The target is a DUF1330 domain-containing protein from Marinomonas mediterranea.

Target sequence: MSVFAVVELTVTDPSWMEKYSENVTPMLLKCGGRYVTATETIDLIEGSDKPQLMGIVEFPSREKAKEFYNSDEYSPYRDARLKGAKCRYLLIDVENGES

Starting minibinder, 94 residues: SEEEEFEILIRLNRAINLVLAYLVILRVAFDKISDEDGKKIIKQRKEELRAFLKALDEFEKNGFDEDEADELIDKIEEAIEEIFKEARELLKRQ

Here is the predicted structure of the unmutated complex.
Amino acid sequence: MSVFAVVELTVTDPSWMEKYSENVTPMLLKCGGRYVTATETIDLIEGSDKPQLMGIVEFPSREKAKEFYNSDEYSPYRDARLKGAKCRYLLIDVENGES
Amino acid sequence: SEEEEFEILIRLNRAINLVLAYLVILRVAFDKISDEDGKKIIKQRKEELRAFLKALDEFEKNGFDEDEADELIDKIEEAIEEIFKEARELLKRQ
């Protein structure tokens, strides 16, 4: 069963972003991840606290999504992101996925 | 080949993420700069980055020719180098 990693991001210190953008994509792809979307164009229809950025990444399983998230090679980039941004990072099941 | 397609996909997604990162970086710089000419430069560069993002999104949705993707990615990387230098200079003037 595939999963979506749904990531909301509001940046407080952007100093980490260039290295993150340059280095993280292959780590994610190596775990079978695939970008579904990444955007700064977000309309808040209801609720509060619109994020600056949203990303959705499909992984073939929860195990693969967690393998990426917890990997040693990702750890310094993850830690820098958490220090420099307000984040929500959710895994949701995709029952119609063809994984 | 499958290896070549995978490498192009890496480059496309890296470029999307870099454009998004620089849109945020320029927003932060815009808020810090009081110089009106500097703000105009940043606004023009943000519009340029949004146009790049649209072009990248169309490649991802509609498929892409490898040479066209390479050319677009090269243009984006070149523009980002210029934007980095401009943003540094503008922030120094503050």
């Amino acid at each position: 069963m595939s999963v979506f990693a749904v990531v909301e991001l509001t940046v407080t210190d952007p100093s980490w972003m260039e290295k993150y953008s340059e280095n993280v994509t292959p780590m994610l792809l190596k775990c079978g991840g695939r970008y579904v979307t990444a955007t700064e164009t977000i309309d808040l229809i209801e609720g509060s606290d619109k994020p600056q950025l949203m990303g959705i990444v499909e992984f073939p399983s929860r195990e693969k999504a967690k393998e990426f998230y917890n990997s040693d090679e990702y750890s310094p980039y993850r830690d820098a992101r958490l220090k420099g941004a307000k984040c929500r990072y959710l895994l949701i099941d995709v029952e119609n996925g063809e994984s | 080949s499958e290896e070549e397609e995978f490498e192009i996909l890496i480059r496309l997604n890296r470029a999307i993420n870099l454009v998004l990162a620089y849109l945020v970086i320029l927003r932060v710089a815009f808020d810090k700069i009081s110089d009106e000419d500097g703000k105009k430069i940043i606004k023009q560069r943000k519009e340029e980055l949004r146009a790049f993002l649209k072009a990248l999104d169309e490649f991802e949705k509609n498929g892409f020719d490898e040479d066209e993707a390479d050319e677009l990615i090269d243009k984006i990387e070149e523009a980002i180098e210029e934007i980095f230098k401009e943003a540094r200079e503008l922030l120094k003037r503050q």

All structures and binding effects described here were computed, and none was observed in an experiment.

## Round 1

The V28H mutant was predicted to bind the target better. On the binder's first helix, V28 had rested against target P14. Histidine kept that contact, reached target T12 and hydrogen-bonded to the backbone of target V11. Its ring offers both a flat surface and polar nitrogens, which probably suited this meeting of strand and loop. The mutant became the reference.

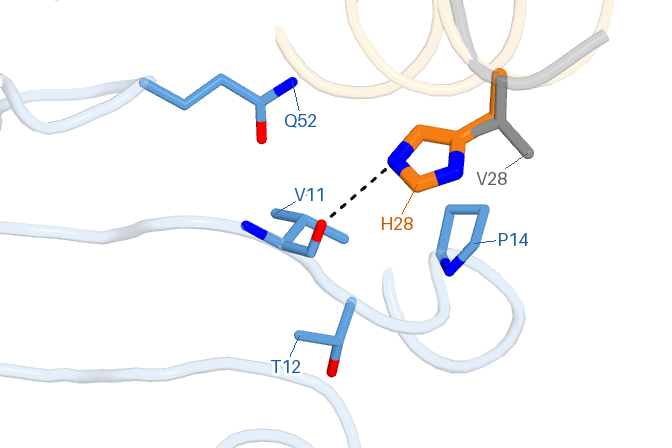
V28H beside target V11, T12, P14 and Q52, with the old side chain in gray, the new one in orange and target residues in blue. These views use one predicted model apiece and draw its polar contacts as dashes; some don't hold up in repeat predictions, and the text doesn't count them.

## Round 2

Modelling N13H/F84K suggested better binding. In helix 1, H13 lay against target Y35 as the asparagine had. In helix 3, F84 had made no lasting contact, whereas K84 met target E18 and formed a salt bridge, although binder E81 now sat near that same negative charge. The ion pair is an appealing explanation, but neither mutation was tried alone. Both were carried forward.

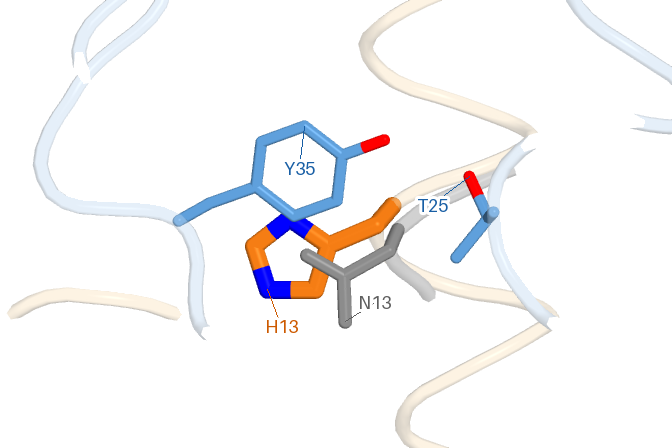
N13H with target T25 and Y35.

## Round 3

The bottom line on H28N was poorer predicted binding. Asparagine lost the hydrogen bond to the target V11 backbone and the contact with T12, and only grazed P14. Binder L18 also left target E22. Polarity alone was evidently not enough, and histidine's reach and ring surface probably mattered. H28 stayed.

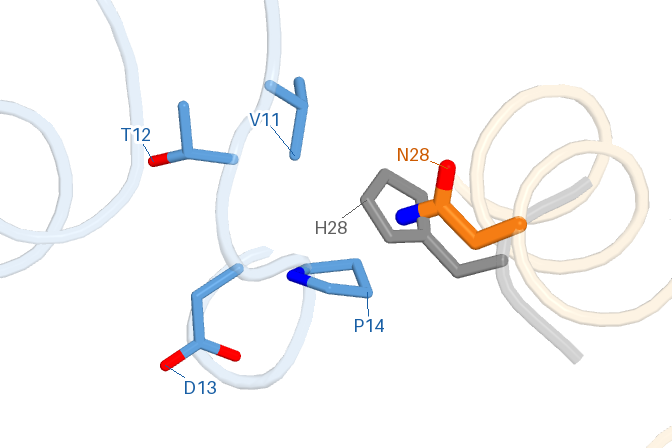
H28N with target V11, T12, D13 and P14.

## Round 4

Carrying I10Q/L18Y, the modelled complex appeared far less stable than the reference. Binder I10 had covered target P26 and L29, a nonpolar patch on a helix. Glutamine instead lay against target R34 and Y35, hydrogen-bonding to the Y35 backbone. Binder Y18 kept leucine's contacts with target S21 and E22 but not E18.

The shift spread along helix 1: F6 traded target L29 for R34, and N17 lost its backbone hydrogen bond with target S21. The new contacts apparently could not make up for the disturbed fit, and both mutations were dropped.

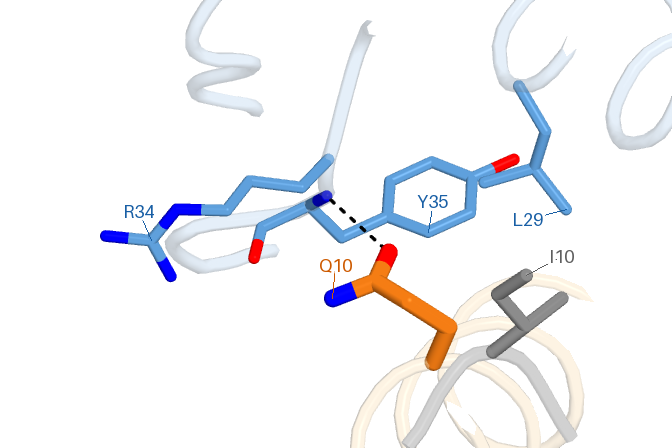
I10Q with target L29, R34 and Y35, the old binder overlaid on the new pose.

## Round 5

With R50Y in the binder, the complex was expected to be less stable. R50, on helix 2, had formed a salt bridge with E40 in a target loop. Tyrosine still hydrogen-bonded to E40, but a neutral hydroxyl was presumably a poor substitute for a positive charge. The arginine was kept.

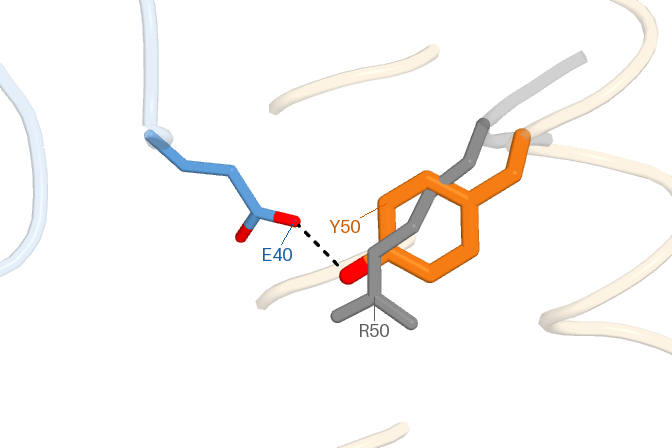
R50Y with target E40.

## Round 6

For H13E/Y22S, predicted affinity declined from the reference. Binder E13 still touched target Y35. Binder Y22 had lain against target E18 and hydrogen-bonded to it, while the short serine made no lasting contact. Binder N17 also lost its hydrogen bond to target T25, and L18 came off target E18. Removing the ring plausibly hurt, though the added negative charge may have contributed. Neither mutation was retained.

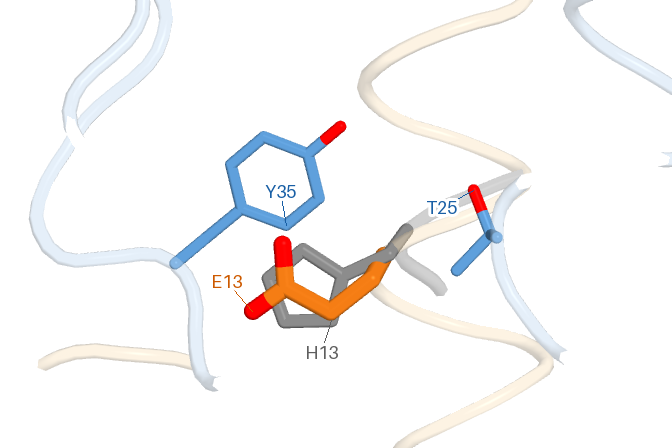
H13E with target T25 and Y35.

## Round 7

The H28Y/E60H mutant showed diminished binding in the prediction. Tyrosine preserved histidine's contact with target P14 and its hydrogen bond to the V11 backbone, but lost T12. Binder position 60, on helix 2, only skimmed the target around Y35 with either side chain. The bond from binder N17 to target T25 disappeared again. The larger ring may have seated helix 1 less well, but E60H could share the blame. The reference stood.

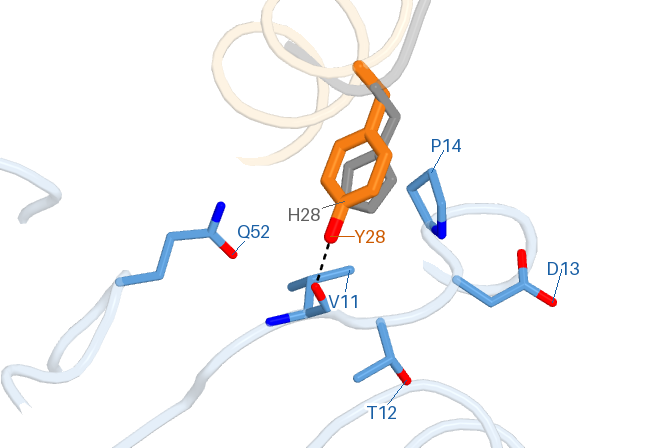
H28Y with target V11, T12, D13, P14 and Q52.

## Round 8

Evaluating I16A/E60V pointed to poorer predicted binding. Binder I16 and E60 had only brushed target A38 and Y35, respectively, and neither replacement held a contact. Binder E81 moved away from target E18, which should if anything have helped. These small changes do not explain the decline well, and the pair was discarded.

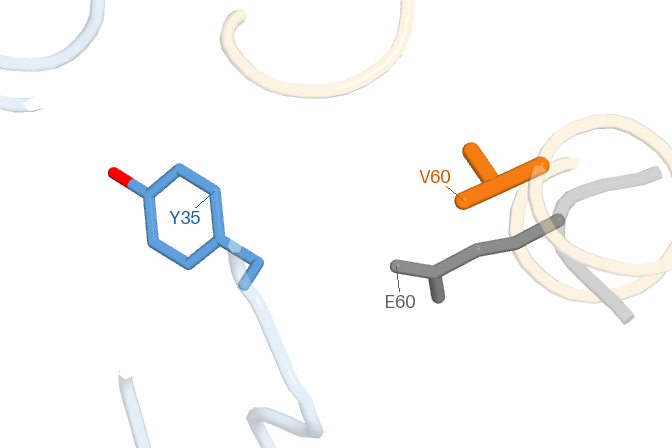
E60V with target Y35.

## Round 9

The verdict on N17S/A21V was much poorer predicted binding. Binder N17 had been a polar hub in the middle of helix 1, with a backbone hydrogen bond involving target S21 and further bonds to T25 and Y35. Serine touched S21 but made none of these bonds. Binder V21 met target M17 as alanine had, while I10 lost target P26 and L18 lost target E18 and E22.

Serine was probably too short to bridge the target's helix and strand, and the branched valine may also have crowded the interface. Both were rejected.

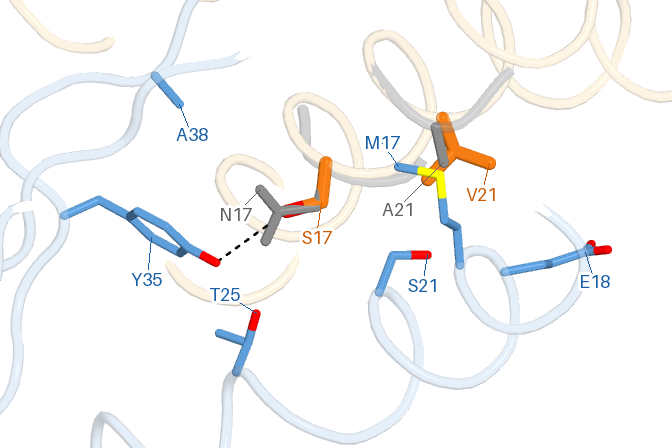
N17S/A21V with target M17, E18, S21, T25, Y35 and A38.

## Round 10

With I25Y/R50N, the modelled complex looked far less stable than the reference. Binder I25 had sat firmly against target P14, which the bulkier tyrosine hardly reached. Asparagine at binder position 50 gave up the salt bridge and kept only a glancing contact with target E40. That fits the preference for charge seen in round 5, although the damage cannot be divided between the mutations. Neither went forward.

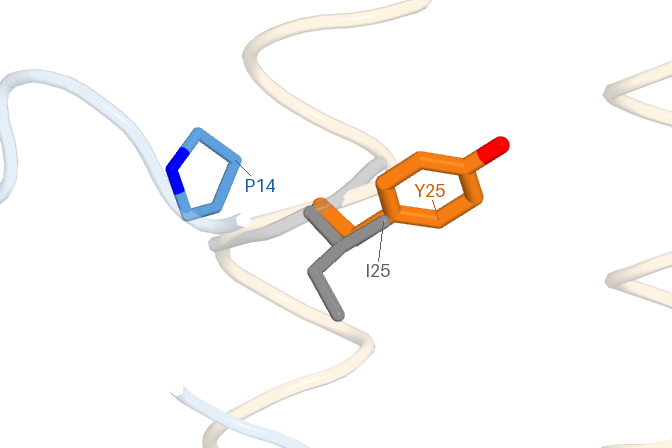
I25Y with target P14.

## Round 11

Once the binder acquired R14H, the complex was predicted to be much less stable. R14 had stretched along target E22 and hydrogen-bonded to its backbone. Histidine made only faint contacts with target S21, E22, T25 and P26. Nearby, binder N17 lost its backbone bond with S21, and L18 left target E18 and E22. The rigid ring seems to have fitted badly against this helix and unsettled its neighbors. The reference was unchanged.

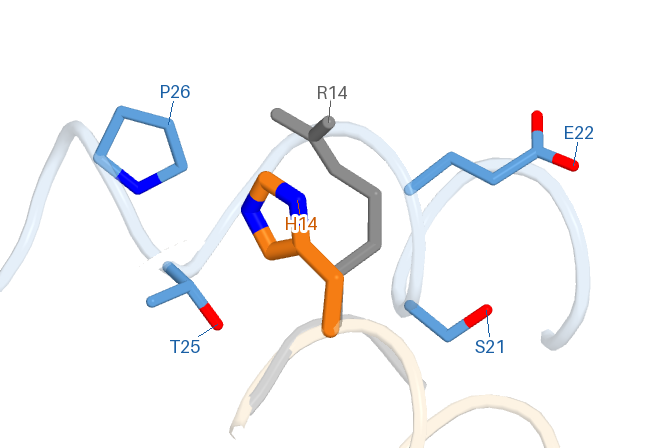
R14H with target S21, E22, T25 and P26.

## Round 12

For R14T/Y22F, computed affinity improved over the reference. Threonine gave up arginine's hold on target E22 and settled against T25. Phenylalanine stayed against target E18 without tyrosine's hydrogen bond. Binder F6 gained target K30, while L23 loosened from target E40.

Both hydrogen bonds were therefore dispensable in this combination. A compact threonine may fit where histidine did not, and position 22 may need a ring more than a hydroxyl, but neither mutation can be credited alone. The double mutant became the reference.

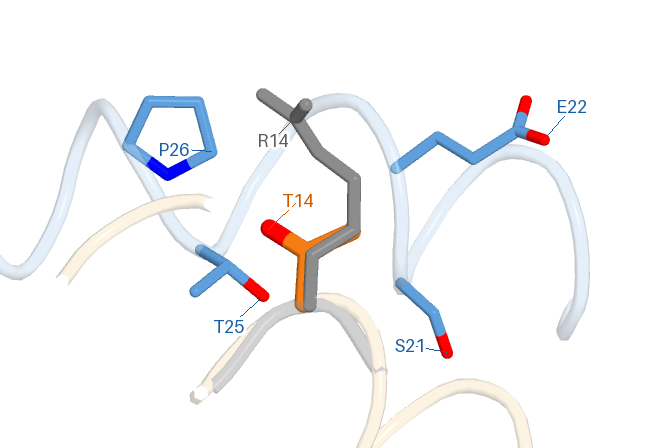
R14T with target S21, E22, T25 and P26.

## Round 13

The R27I/E81A mutant was predicted to bind far more weakly. Binder position 27, in helix 1, only grazed target Q52 before and after. E81A removed a negative charge near target E18, which might seem helpful. Helix 1 gained contacts with target E22, L29 and K30, but N17, L20 and V24 lost their packing against target S21, T39 and Q52, respectively. The mutated residues' own contacts do not account for so large a drop. Both mutations were left behind.

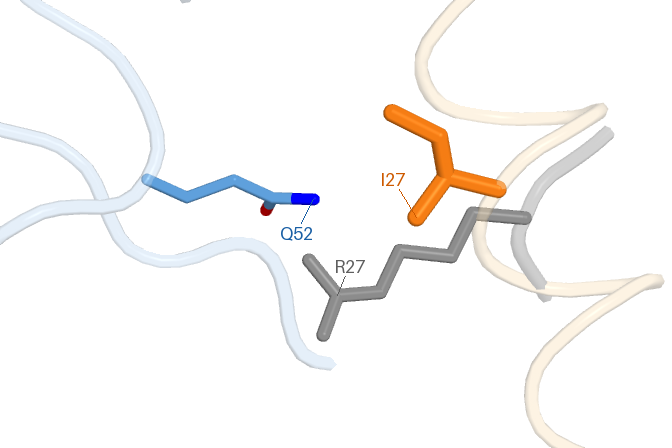
R27I with target Q52.

## Round 14

Modelling F6Y/E36Q suggested essentially unchanged binding. Binder Y6 kept phenylalanine's contact with target L29 but not K30, and T14 slipped off target T25. Binder position 36, on helix 2, stayed clear of the target. Either ring seemed able to cover L29, and the reference was kept.

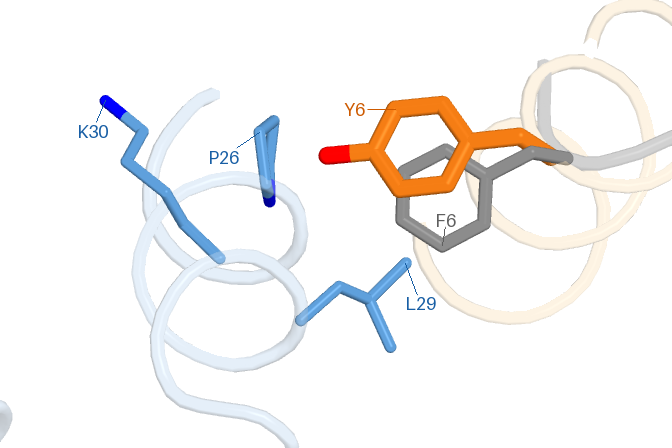
F6Y with target P26, L29 and K30.

## Round 15

The bottom line on L53H was weaker predicted binding. The binder's L53, on helix 2, had no lasting target contact, and histidine just brushed target A38. Helix 1 rearranged its contacts as in round 13, including the losses at target S21, T39 and Q52. The leucine may have supported the interface from within the binder, so that a polar ring disturbed it indirectly. L53 stayed.

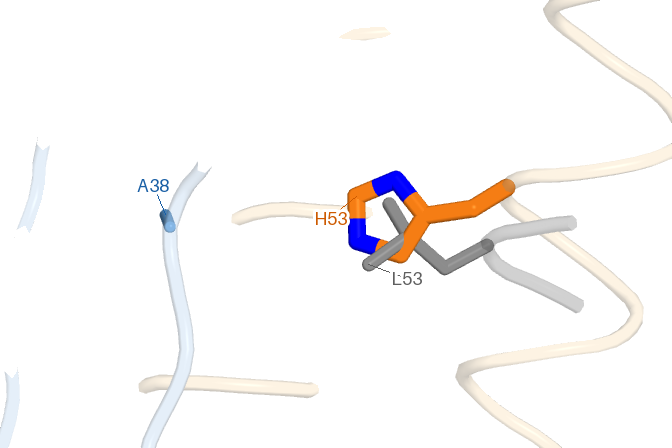
Binder L53H with target A38, the old binder overlaid on the new pose.

## Round 16

Carrying E3K/F6Y, the modelled complex appeared about as stable as the reference. Neither charge at binder position 3, near the start of helix 1, engaged the target. Y6 again held target L29 and lost K30, and binder T14 again left target T25. The repeat supported reading F6Y as roughly neutral. Neither mutation was adopted.

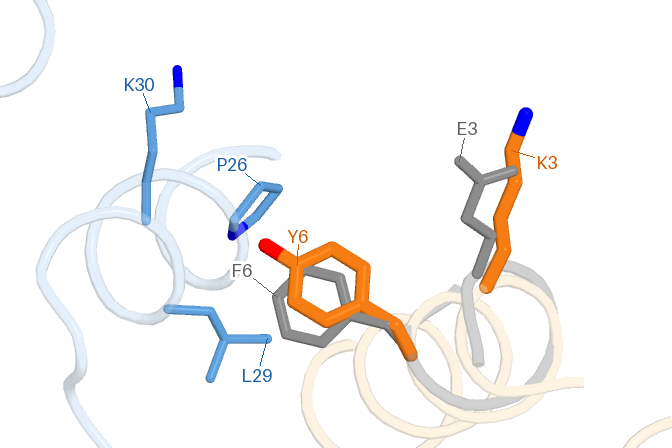
E3K/F6Y with target P26, L29 and K30.

## Round 17

With F6Y/L23F, the complex was expected to be less stable. Y6 behaved as before, while F23 pressed against target E40, which L23 had only skimmed. Binder I10, T14 and V24 lost target L29, T25 and Q52, respectively. Since F6Y had been tolerated twice, L23F was the likelier cause, perhaps because its bulk pried helix 1 away. The reference was retained.

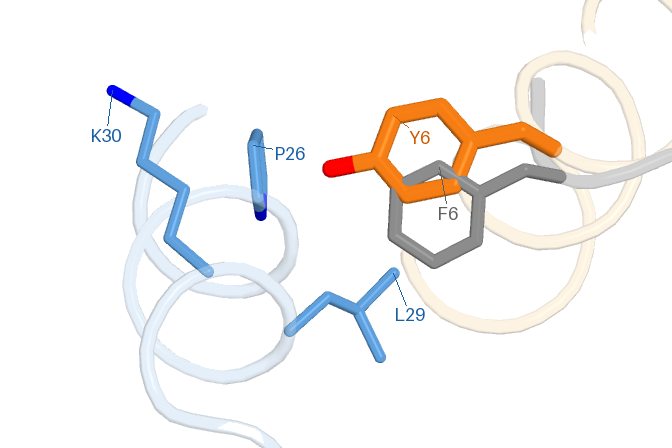
F6Y with target P26, L29 and K30.

## The resulting design and what the target favors

The best design came from round 12 and carried N13H/R14T/Y22F/V28H/F84K. It was predicted to bind far better than the starting design, with a confidently modelled interface.

Final sequence: SEEEEFEILIRLHTAINLVLAFLVILRHAFDKISDEDGKKIIKQRKEELRAFLKALDEFEKNGFDEDEADELIDKIEEAIEEIKKEARELLKRQ

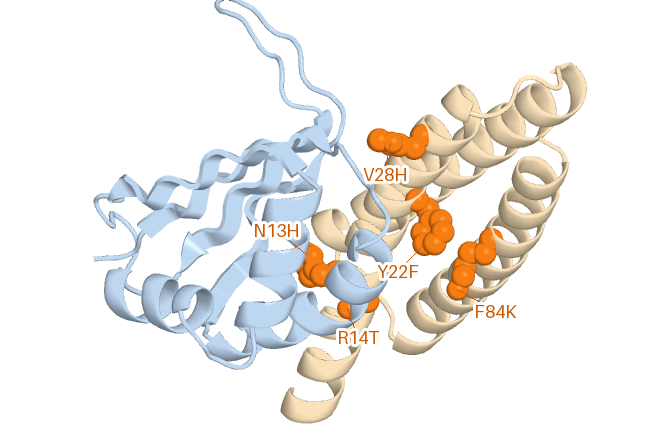
The whole final complex, with the target in pale blue, the binder in pale orange and side chains that differ from the start as orange spheres.

The predictions favor an interface carried by binder helix 1. Its nonpolar contacts run from an aromatic at position 6 and I10 over target L29, through L18 and A21 on the neighboring target helix and L20 and V24 against the strands, to I25 on target P14. Among the polar positions, they favor N17 bridging target S21, T25 and Y35, and H28 reaching the target V11 backbone. The best model also had H13 against target Y35, a compact T14 against T25 and F22 against E18, though each arrived with a partner mutation.

From the other helices, the predictions favor positive charges facing target glutamates: R50 at E40 and, less certainly, K84 at E18. They argue against histidine at binder position 14 or 53, asparagine at 28 and a neutral residue at 50. On the weaker evidence of paired mutations, they also discourage shortening 17 or 22, making 10 polar, and enlarging 18, 21, 23 or 25. A new contact was repeatedly a poor trade when it came with a looser fit elsewhere along helix 1.